# Reviewing a nanobody against U44-Liphistoxin-Lsp1a_1

The site on U44-Liphistoxin-Lsp1a_1, from the spider Liphistius, posed a mixed chemical problem. Formed mostly of loops, it presented charged side chains and backbone groups that need polar partners, along with aromatic and aliphatic surfaces that need covering. The binder was a 124-residue nanobody.

Target sequence: MKTLFLFLCVLLMIRQHSGAKFCTTSKDCSSQECCVQPDRAADYRQCEELGKPGDYCVLNNTPNKDGVYSGTCPCEQATICRHPCKYCFLPNCEVKENV

Starting nanobody: QVQLQESGGGLVQAGGSLRLSCAASGRTSSIYVMGWFRQAPGKEREFVAAIIWSGGNTYDADSVKGRFAISRDNAKNTVYLQMNSLKPEDTAVYYCAALESVKRPMREGGFDYWGQGTQVTVSS

Folding the sequences together gives this model.
Amino acid sequence: MKTLFLFLCVLLMIRQHSGAKFCTTSKDCSSQECCVQPDRAADYRQCEELGKPGDYCVLNNTPNKDGVYSGTCPCEQATICRHPCKYCFLPNCEVKENV
Amino acid sequence: QVQLQESGGGLVQAGGSLRLSCAASGRTSSIYVMGWFRQAPGKEREFVAAIIWSGGNTYDADSVKGRFAISRDNAKNTVYLQMNSLKPEDTAVYYCAALESVKRPMREGGFDYWGQGTQVTVSS
């Protein structure tokens, strides 16, 4: 039993390899993005997409005084960073069910 | 690239303790989660524990809660797994794993870098 149908979805989702926009604050990014510093030893910052359902997230992920996040963006508005969660061992963005 | 090297595995009697170490080298400043997984013969690899680099929060699998503790040494880019009250069921190859920032959703086995593994054997 093998299913190749989800491999096509994965290939489409992997397609955004270059072109991250540099930013100074999250206001420089689209509404579905935040400004993040991905490497603690480097001072560059780039727009990255907000967390989607199933993405790893950081509980109480707050930006610095410039509106820049360390490591990863917060979850997108339709989701919330939650732990414990049903199928996770680390906090994940989960769809809000009662909002 | 990041390389992970486990050490500290071995043979121990039930009720005993071991401390595993995982040293990270390479571009470690982009690592935001490190953790431990294990795989017993004939079984699927399972999560054991993880530590979030920023803030230091830890997460444990229910099967080891209260017996194992993950910790880190920031100066050495090293994480530890203190394993106490060991049981024969803890016998497995233990793998260190690391997750980079801004990475894909975490599901079982979704970490970016993996060590070679260190054997832990708990005899009765």

All structures and outcomes here were computed, and no experiment supported them. Numbering runs sequentially along each chain, without an antibody scheme. Substituted residues belong to the binder, and the partners they contact belong to the target. Each candidate was built on and compared with the working design, the best up to that point.

## p.Ser30Met/p.Ala50Val

Ser30 in CDR1 grazed Pro38 and Asp39, while Ala50 in CDR2 hardly reached Leu90. The pair was predicted to be harmless but no improvement, and was not kept. Met30 lay against Asp39 and Val50 against Leu90, so extra nonpolar contact apparently added little here.

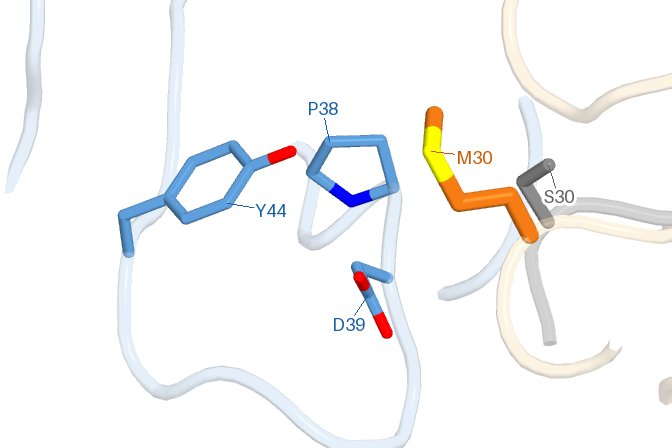
p.Ser30Met beside target Pro38, Asp39 and Tyr44, with the old side chain gray, the new one orange and target residues blue. In every panel, a dashed line is a polar contact in that particular model; only those that persist from model to model count as bonds in the text.

## p.Arg27Tyr/p.Ser29Asn

In CDR1, Arg27 formed a salt bridge with Asp39. Ser29 hydrogen-bonded to Asp39 and Arg40 and rested on Ala41. Predicted affinity fell. Tyr27 offered Asp39 a neutral hydrogen bond, while Asn29 kept a backbone bond to Arg40 but only packed against Asp39. Poorer pairing of that carboxylate was a likely cause.

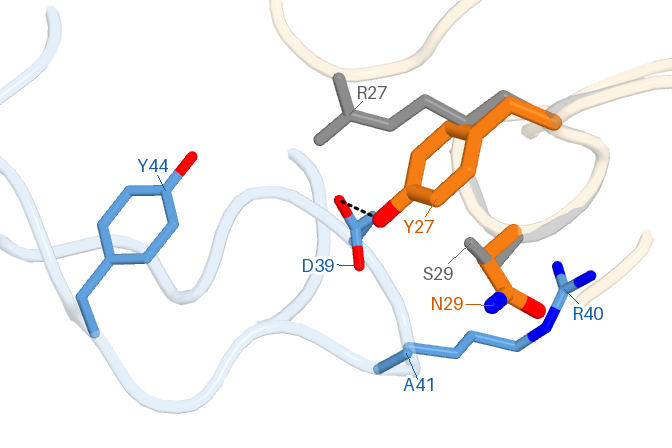
p.Arg27Tyr/p.Ser29Asn near target Asp39, Arg40, Ala41 and Tyr44.

## p.Ser29Lys/p.Ile31Phe/p.Ser101Asp

Ser29 held Asp39 and Arg40, and Ile31's backbone also bonded to Arg40. Ser101 in CDR3 bonded to Pro38's backbone and touched Gly71. This candidate ranked far lower. No reliable binding arrangement emerged, leaving crowding in CDR1 or the new charges as untested explanations.

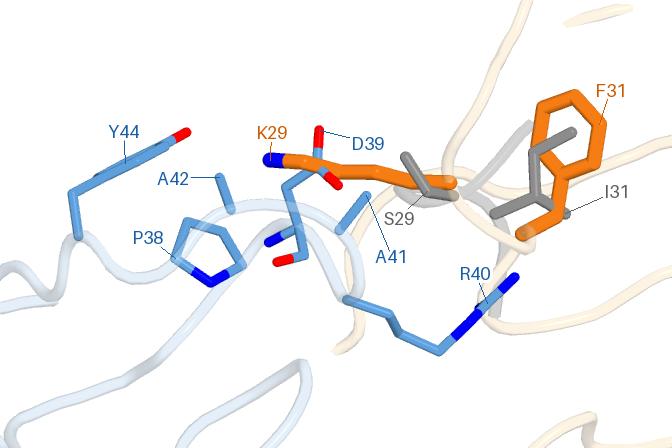
p.Ser29Lys/p.Ile31Phe laid onto the earlier design's pose, near target Pro38, Asp39, Arg40 and Ala41.

## p.Ser101Val/p.Pro105Ser/p.Arg107Phe

Within CDR3, Ser101 bonded to Pro38, Pro105 brushed Asp55, and Arg107 skimmed Pro53 and Gly54. The modelled interaction got weaker. Val101 still covered Pro38 and Gly71 but lacked a bonding hydroxyl, Ser105 stayed peripheral, and Phe107 met Gly54. Binder Arg104 gained a backbone bond to Tyr56, whereas binder Ser29 lost one to Arg40, possibly a poor exchange.

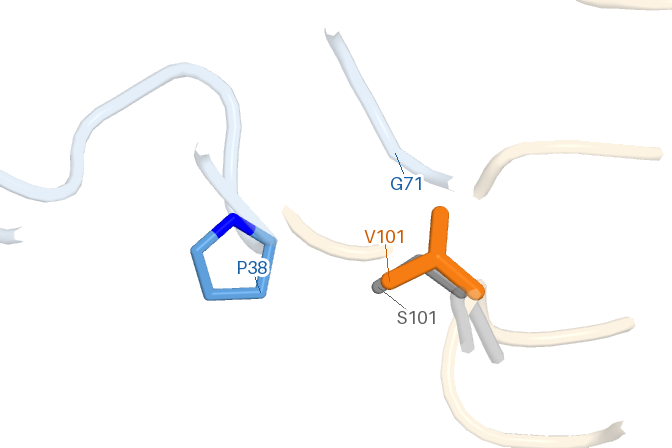
p.Ser101Val beside target Pro38 and Gly71.

## p.Ser29Phe/p.Val102Thr

Ser29 sat against the Asp39–Ala41 stretch, and Val102 in CDR3 contacted Val36 and Glu48. Predicted affinity fell sharply, and the complex could not be modelled with confidence. A phenyl ring may have been too bulky for serine's place, though the threonine could also have contributed.

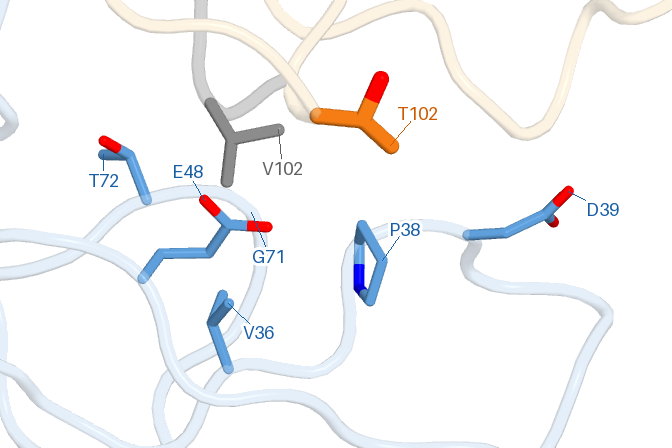
p.Val102Thr laid onto the earlier design's pose, near target Val36, Pro38 and Glu48.

## p.Ser29His/p.Tyr32Phe

Ser29 supplied hydrogen bonds to Asp39 and Arg40, while Tyr32 in CDR1 leaned on Gly71. The substitutions were predicted to be harmful. His29 touched Asp39 and Ala41 without those bonds, a plausible source of the loss. Phe32 shifted to Val58 and Thr72, binder Val102 reached Tyr56, and binder Ser101 left Gly71.

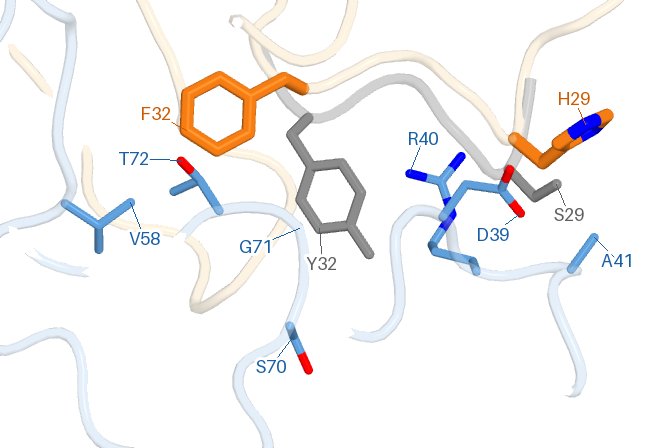
p.Ser29His/p.Tyr32Phe among target Asp39, Arg40, Ala41, Val58 and Thr72.

## p.Ser30Arg/p.Tyr32Leu

Ser30 made only glancing contact with Pro38 and Asp39, and Tyr32 rested on Gly71. Predicted affinity rose greatly, and this became the working design. Arg30 lay along Asp39 and hydrogen-bonded to Tyr44, while Leu32 spanned Tyr56 and Gly71. A long polar donor and a compact hydrophobe together seemed to outweigh binder Ser101's lost Pro38 bond and Gly71 contact.

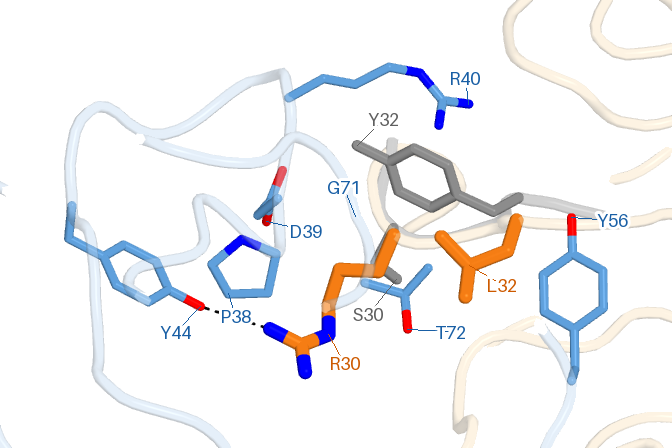
p.Ser30Arg/p.Tyr32Leu with target Asp39, Tyr44, Tyr56 and Gly71.

## p.Leu32Phe/p.Val33Pro

Leu32 covered Tyr56 and Gly71, and neighbouring Val33 bridged Tyr56 and Leu90. The candidate ranked much lower, with no dependable docking geometry. The larger ring might have fitted poorly, or proline might have distorted the CDR1 backbone.

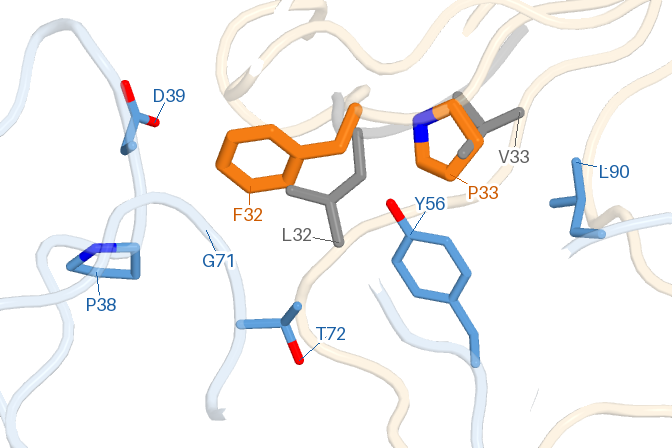
p.Leu32Phe/p.Val33Pro near target Tyr56, Gly71 and Leu90.

## p.Trp53His/p.Val102Ala/p.Arg107Tyr

Trp53 in CDR2 lay against Arg40. Val102 now only brushed Asp55, Tyr56 and Thr72, and Arg107 had no stable partner. The modelled interaction got stronger, so all three were carried forward. His53 added a hydrogen bond to its Arg40 contact, and Ala102 packed against Tyr56, bonding backbone to backbone. Tyr107 merely skimmed Tyr87 and Phe89. Smaller side chains may have allowed the new bonds, although no substitution was tested alone.

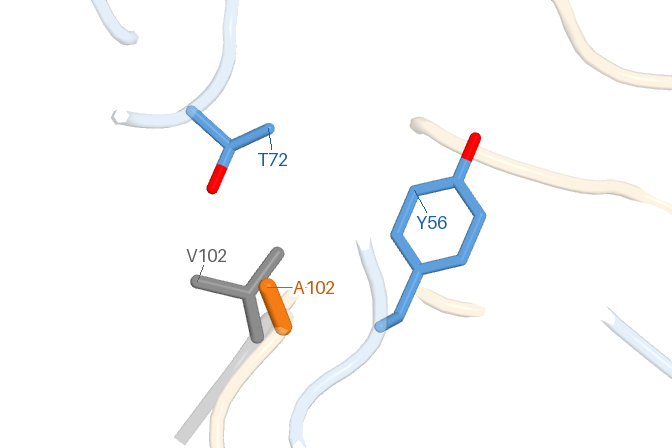
p.Val102Ala beside target Tyr56 and Thr72.

## p.Ser29Ala/p.Leu99Ile

Ser29 still engaged Asp39, Arg40 and Ala41, while Leu99 in CDR3 pressed on Tyr56. A large fall in predicted affinity followed. Ala29 preserved the backbone bonds to Arg40 but lost Asp39 and Ala41, and Ile99 left Tyr56, scarcely reaching Leu90. Either loss could have mattered; small size alone did not reproduce serine's contacts.

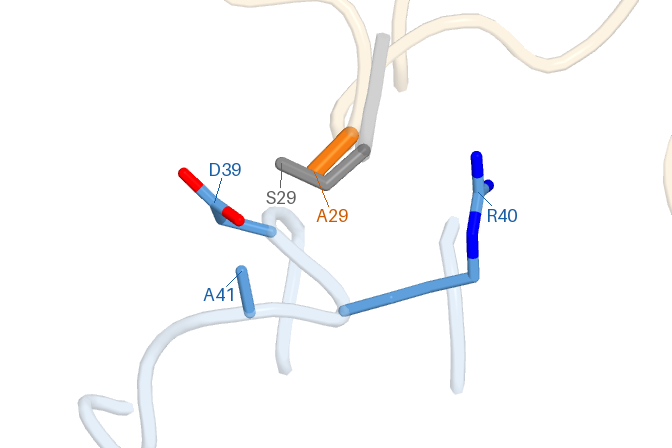
p.Ser29Ala next to target Asp39, Arg40 and Ala41.

## p.Ile31Leu/p.Pro105Glu

Ile31 bonded to Arg40 through its backbone, and Pro105 lightly touched Gly54. Predicted affinity was essentially unchanged, and the working design stayed. Leu31 kept the bond, which needed no side-chain atoms, and Glu105 found no lasting partner.

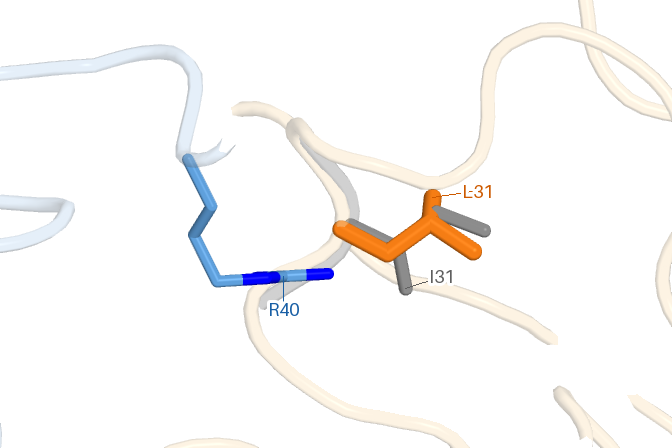
p.Ile31Leu beside target Arg40.

## p.Arg30Leu/p.Leu32Met/p.Tyr59Arg

Arg30 contacted Pro38, Asp39 and Tyr44, and Leu32 met Tyr56 and Gly71. Tyr59 in CDR2 covered His83, Leu90 and Pro91. The set was predicted to be very harmful and gave no trustworthy complex. Removing a hydrogen-bond donor and placing charge on a largely nonpolar patch were both plausible causes.

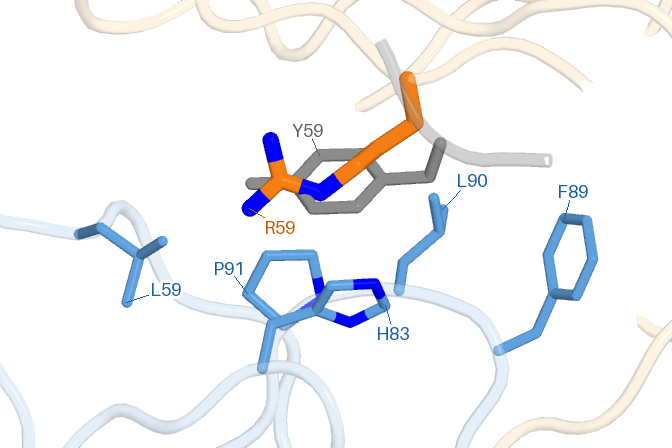
p.Tyr59Arg near target His83, Phe89, Leu90 and Pro91.

## p.Leu32Ala/p.Ala102Ser

Leu32 and Ala102 both packed against Tyr56, with Ala102 also bonding to its backbone. The modelled interaction became much weaker. Ala32 made no persistent contact, and Ser102 moved to Thr72 without the backbone bond. Losing both holds on Tyr56 probably explained the drop.

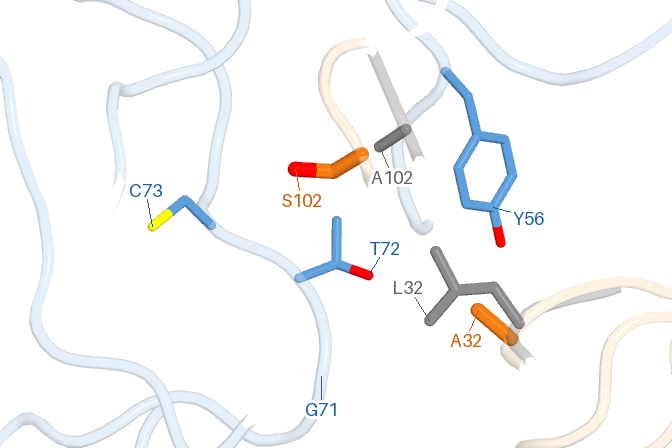
p.Leu32Ala/p.Ala102Ser around target Tyr56, Gly71 and Thr72.

## p.Ile31Leu/p.Leu32Gly

Ile31's backbone held Arg40, and Leu32 filled the space by Tyr56 and Gly71. Predicted affinity fell steeply. Leu31 and Gly32 only grazed Arg40 and Tyr56, respectively, and binder Ser29 and Arg30 shed contacts. New bonds from binder Ser54 to Ser70 and binder Asn77 to Arg40 did not compensate. Since Leu31 had been tolerated earlier, glycine was the likelier cause, removing packing and perhaps loosening CDR1.

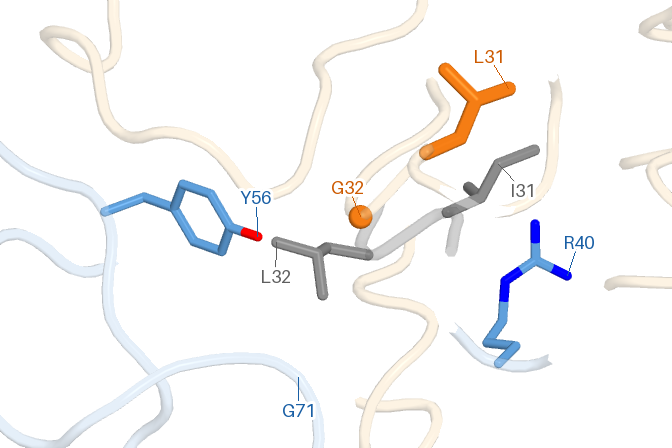
p.Ile31Leu/p.Leu32Gly near target Arg40, Tyr56 and Gly71.

## p.Arg27Lys/p.Arg104Asn

Arg27 paired with Asp39, while Arg104 in CDR3 brushed Gly54 and Asp55. The candidate ranked about level and was not adopted. Lys27 preserved the salt bridge and Asn104 remained marginal, suggesting that either cation could serve Asp39.

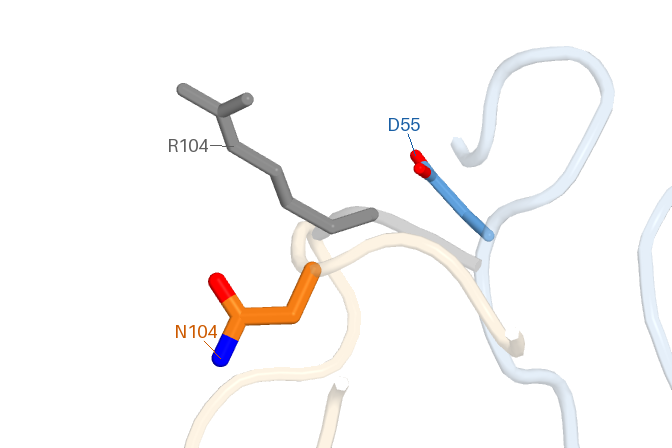
p.Arg104Asn beside target Asp55.

## p.Leu32Phe/p.Tyr59Phe

Leu32 contacted Tyr56 and Gly71, and Tyr59 lay across His83, Leu90 and Pro91. The modelled interaction weakened greatly. Phe32 retained only Tyr56, and Phe59 exchanged His83 for Tyr56. Binder Lys103 gained contact with Asp55, but binder Thr28 and Ser29 lost bonds to the Asp39–Arg40 segment. The ring at position 32 may have displaced CDR1, though the missing Tyr59 hydroxyl could not be excluded.

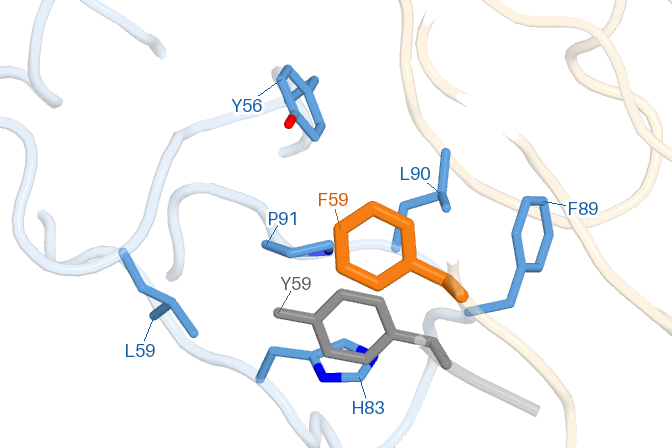
p.Tyr59Phe with target Tyr56, His83, Leu90 and Pro91.

## The resulting design

The best design carried p.Ser30Arg/p.Tyr32Leu/p.Trp53His/p.Val102Ala/p.Arg107Tyr. It ranked far higher than the start, with a confidently predicted interface.

Final nanobody: QVQLQESGGGLVQAGGSLRLSCAASGRTSRILVMGWFRQAPGKEREFVAAIIHSGGNTYDADSVKGRFAISRDNAKNTVYLQMNSLKPEDTAVYYCAALESAKRPMYEGGFDYWGQGTQVTVSS

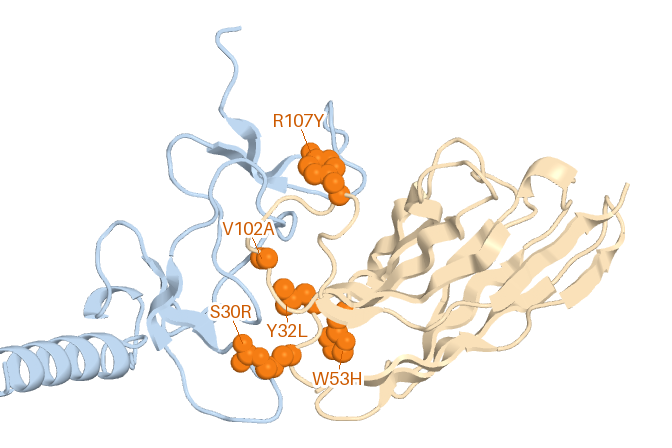
The final complex, with the target pale blue, the binder pale orange and side chains differing from the start as orange spheres.

## What the predictions favored

Around target Asp39, Arg40 and Tyr44, the predictions favored polar partners: a cation at binder position 27, serine at 29, arginine at 30 and histidine at 53, supported by CDR1 backbone bonds. Around target Tyr56, they favored compact nonpolar side chains, namely binder Leu32, Val33, Leu99 and Ala102. Binder Lys103 formed a salt bridge with nearby target Asp55. The target's Phe89–Pro91 patch was covered by binder Phe37, Phe47, Tyr59, Met106 and Phe111.

Binder positions 31, 104 and 105 tolerated some change. By contrast, every candidate replacing binder Ser29, Leu32 or Tyr59 ranked lower, although always with accompanying substitutions. The predictions thus argued against removing Ser29's hydroxyl or adding bulk there, enlarging or shrinking Leu32, and trading CDR1's hydrogen bonds for contacts elsewhere.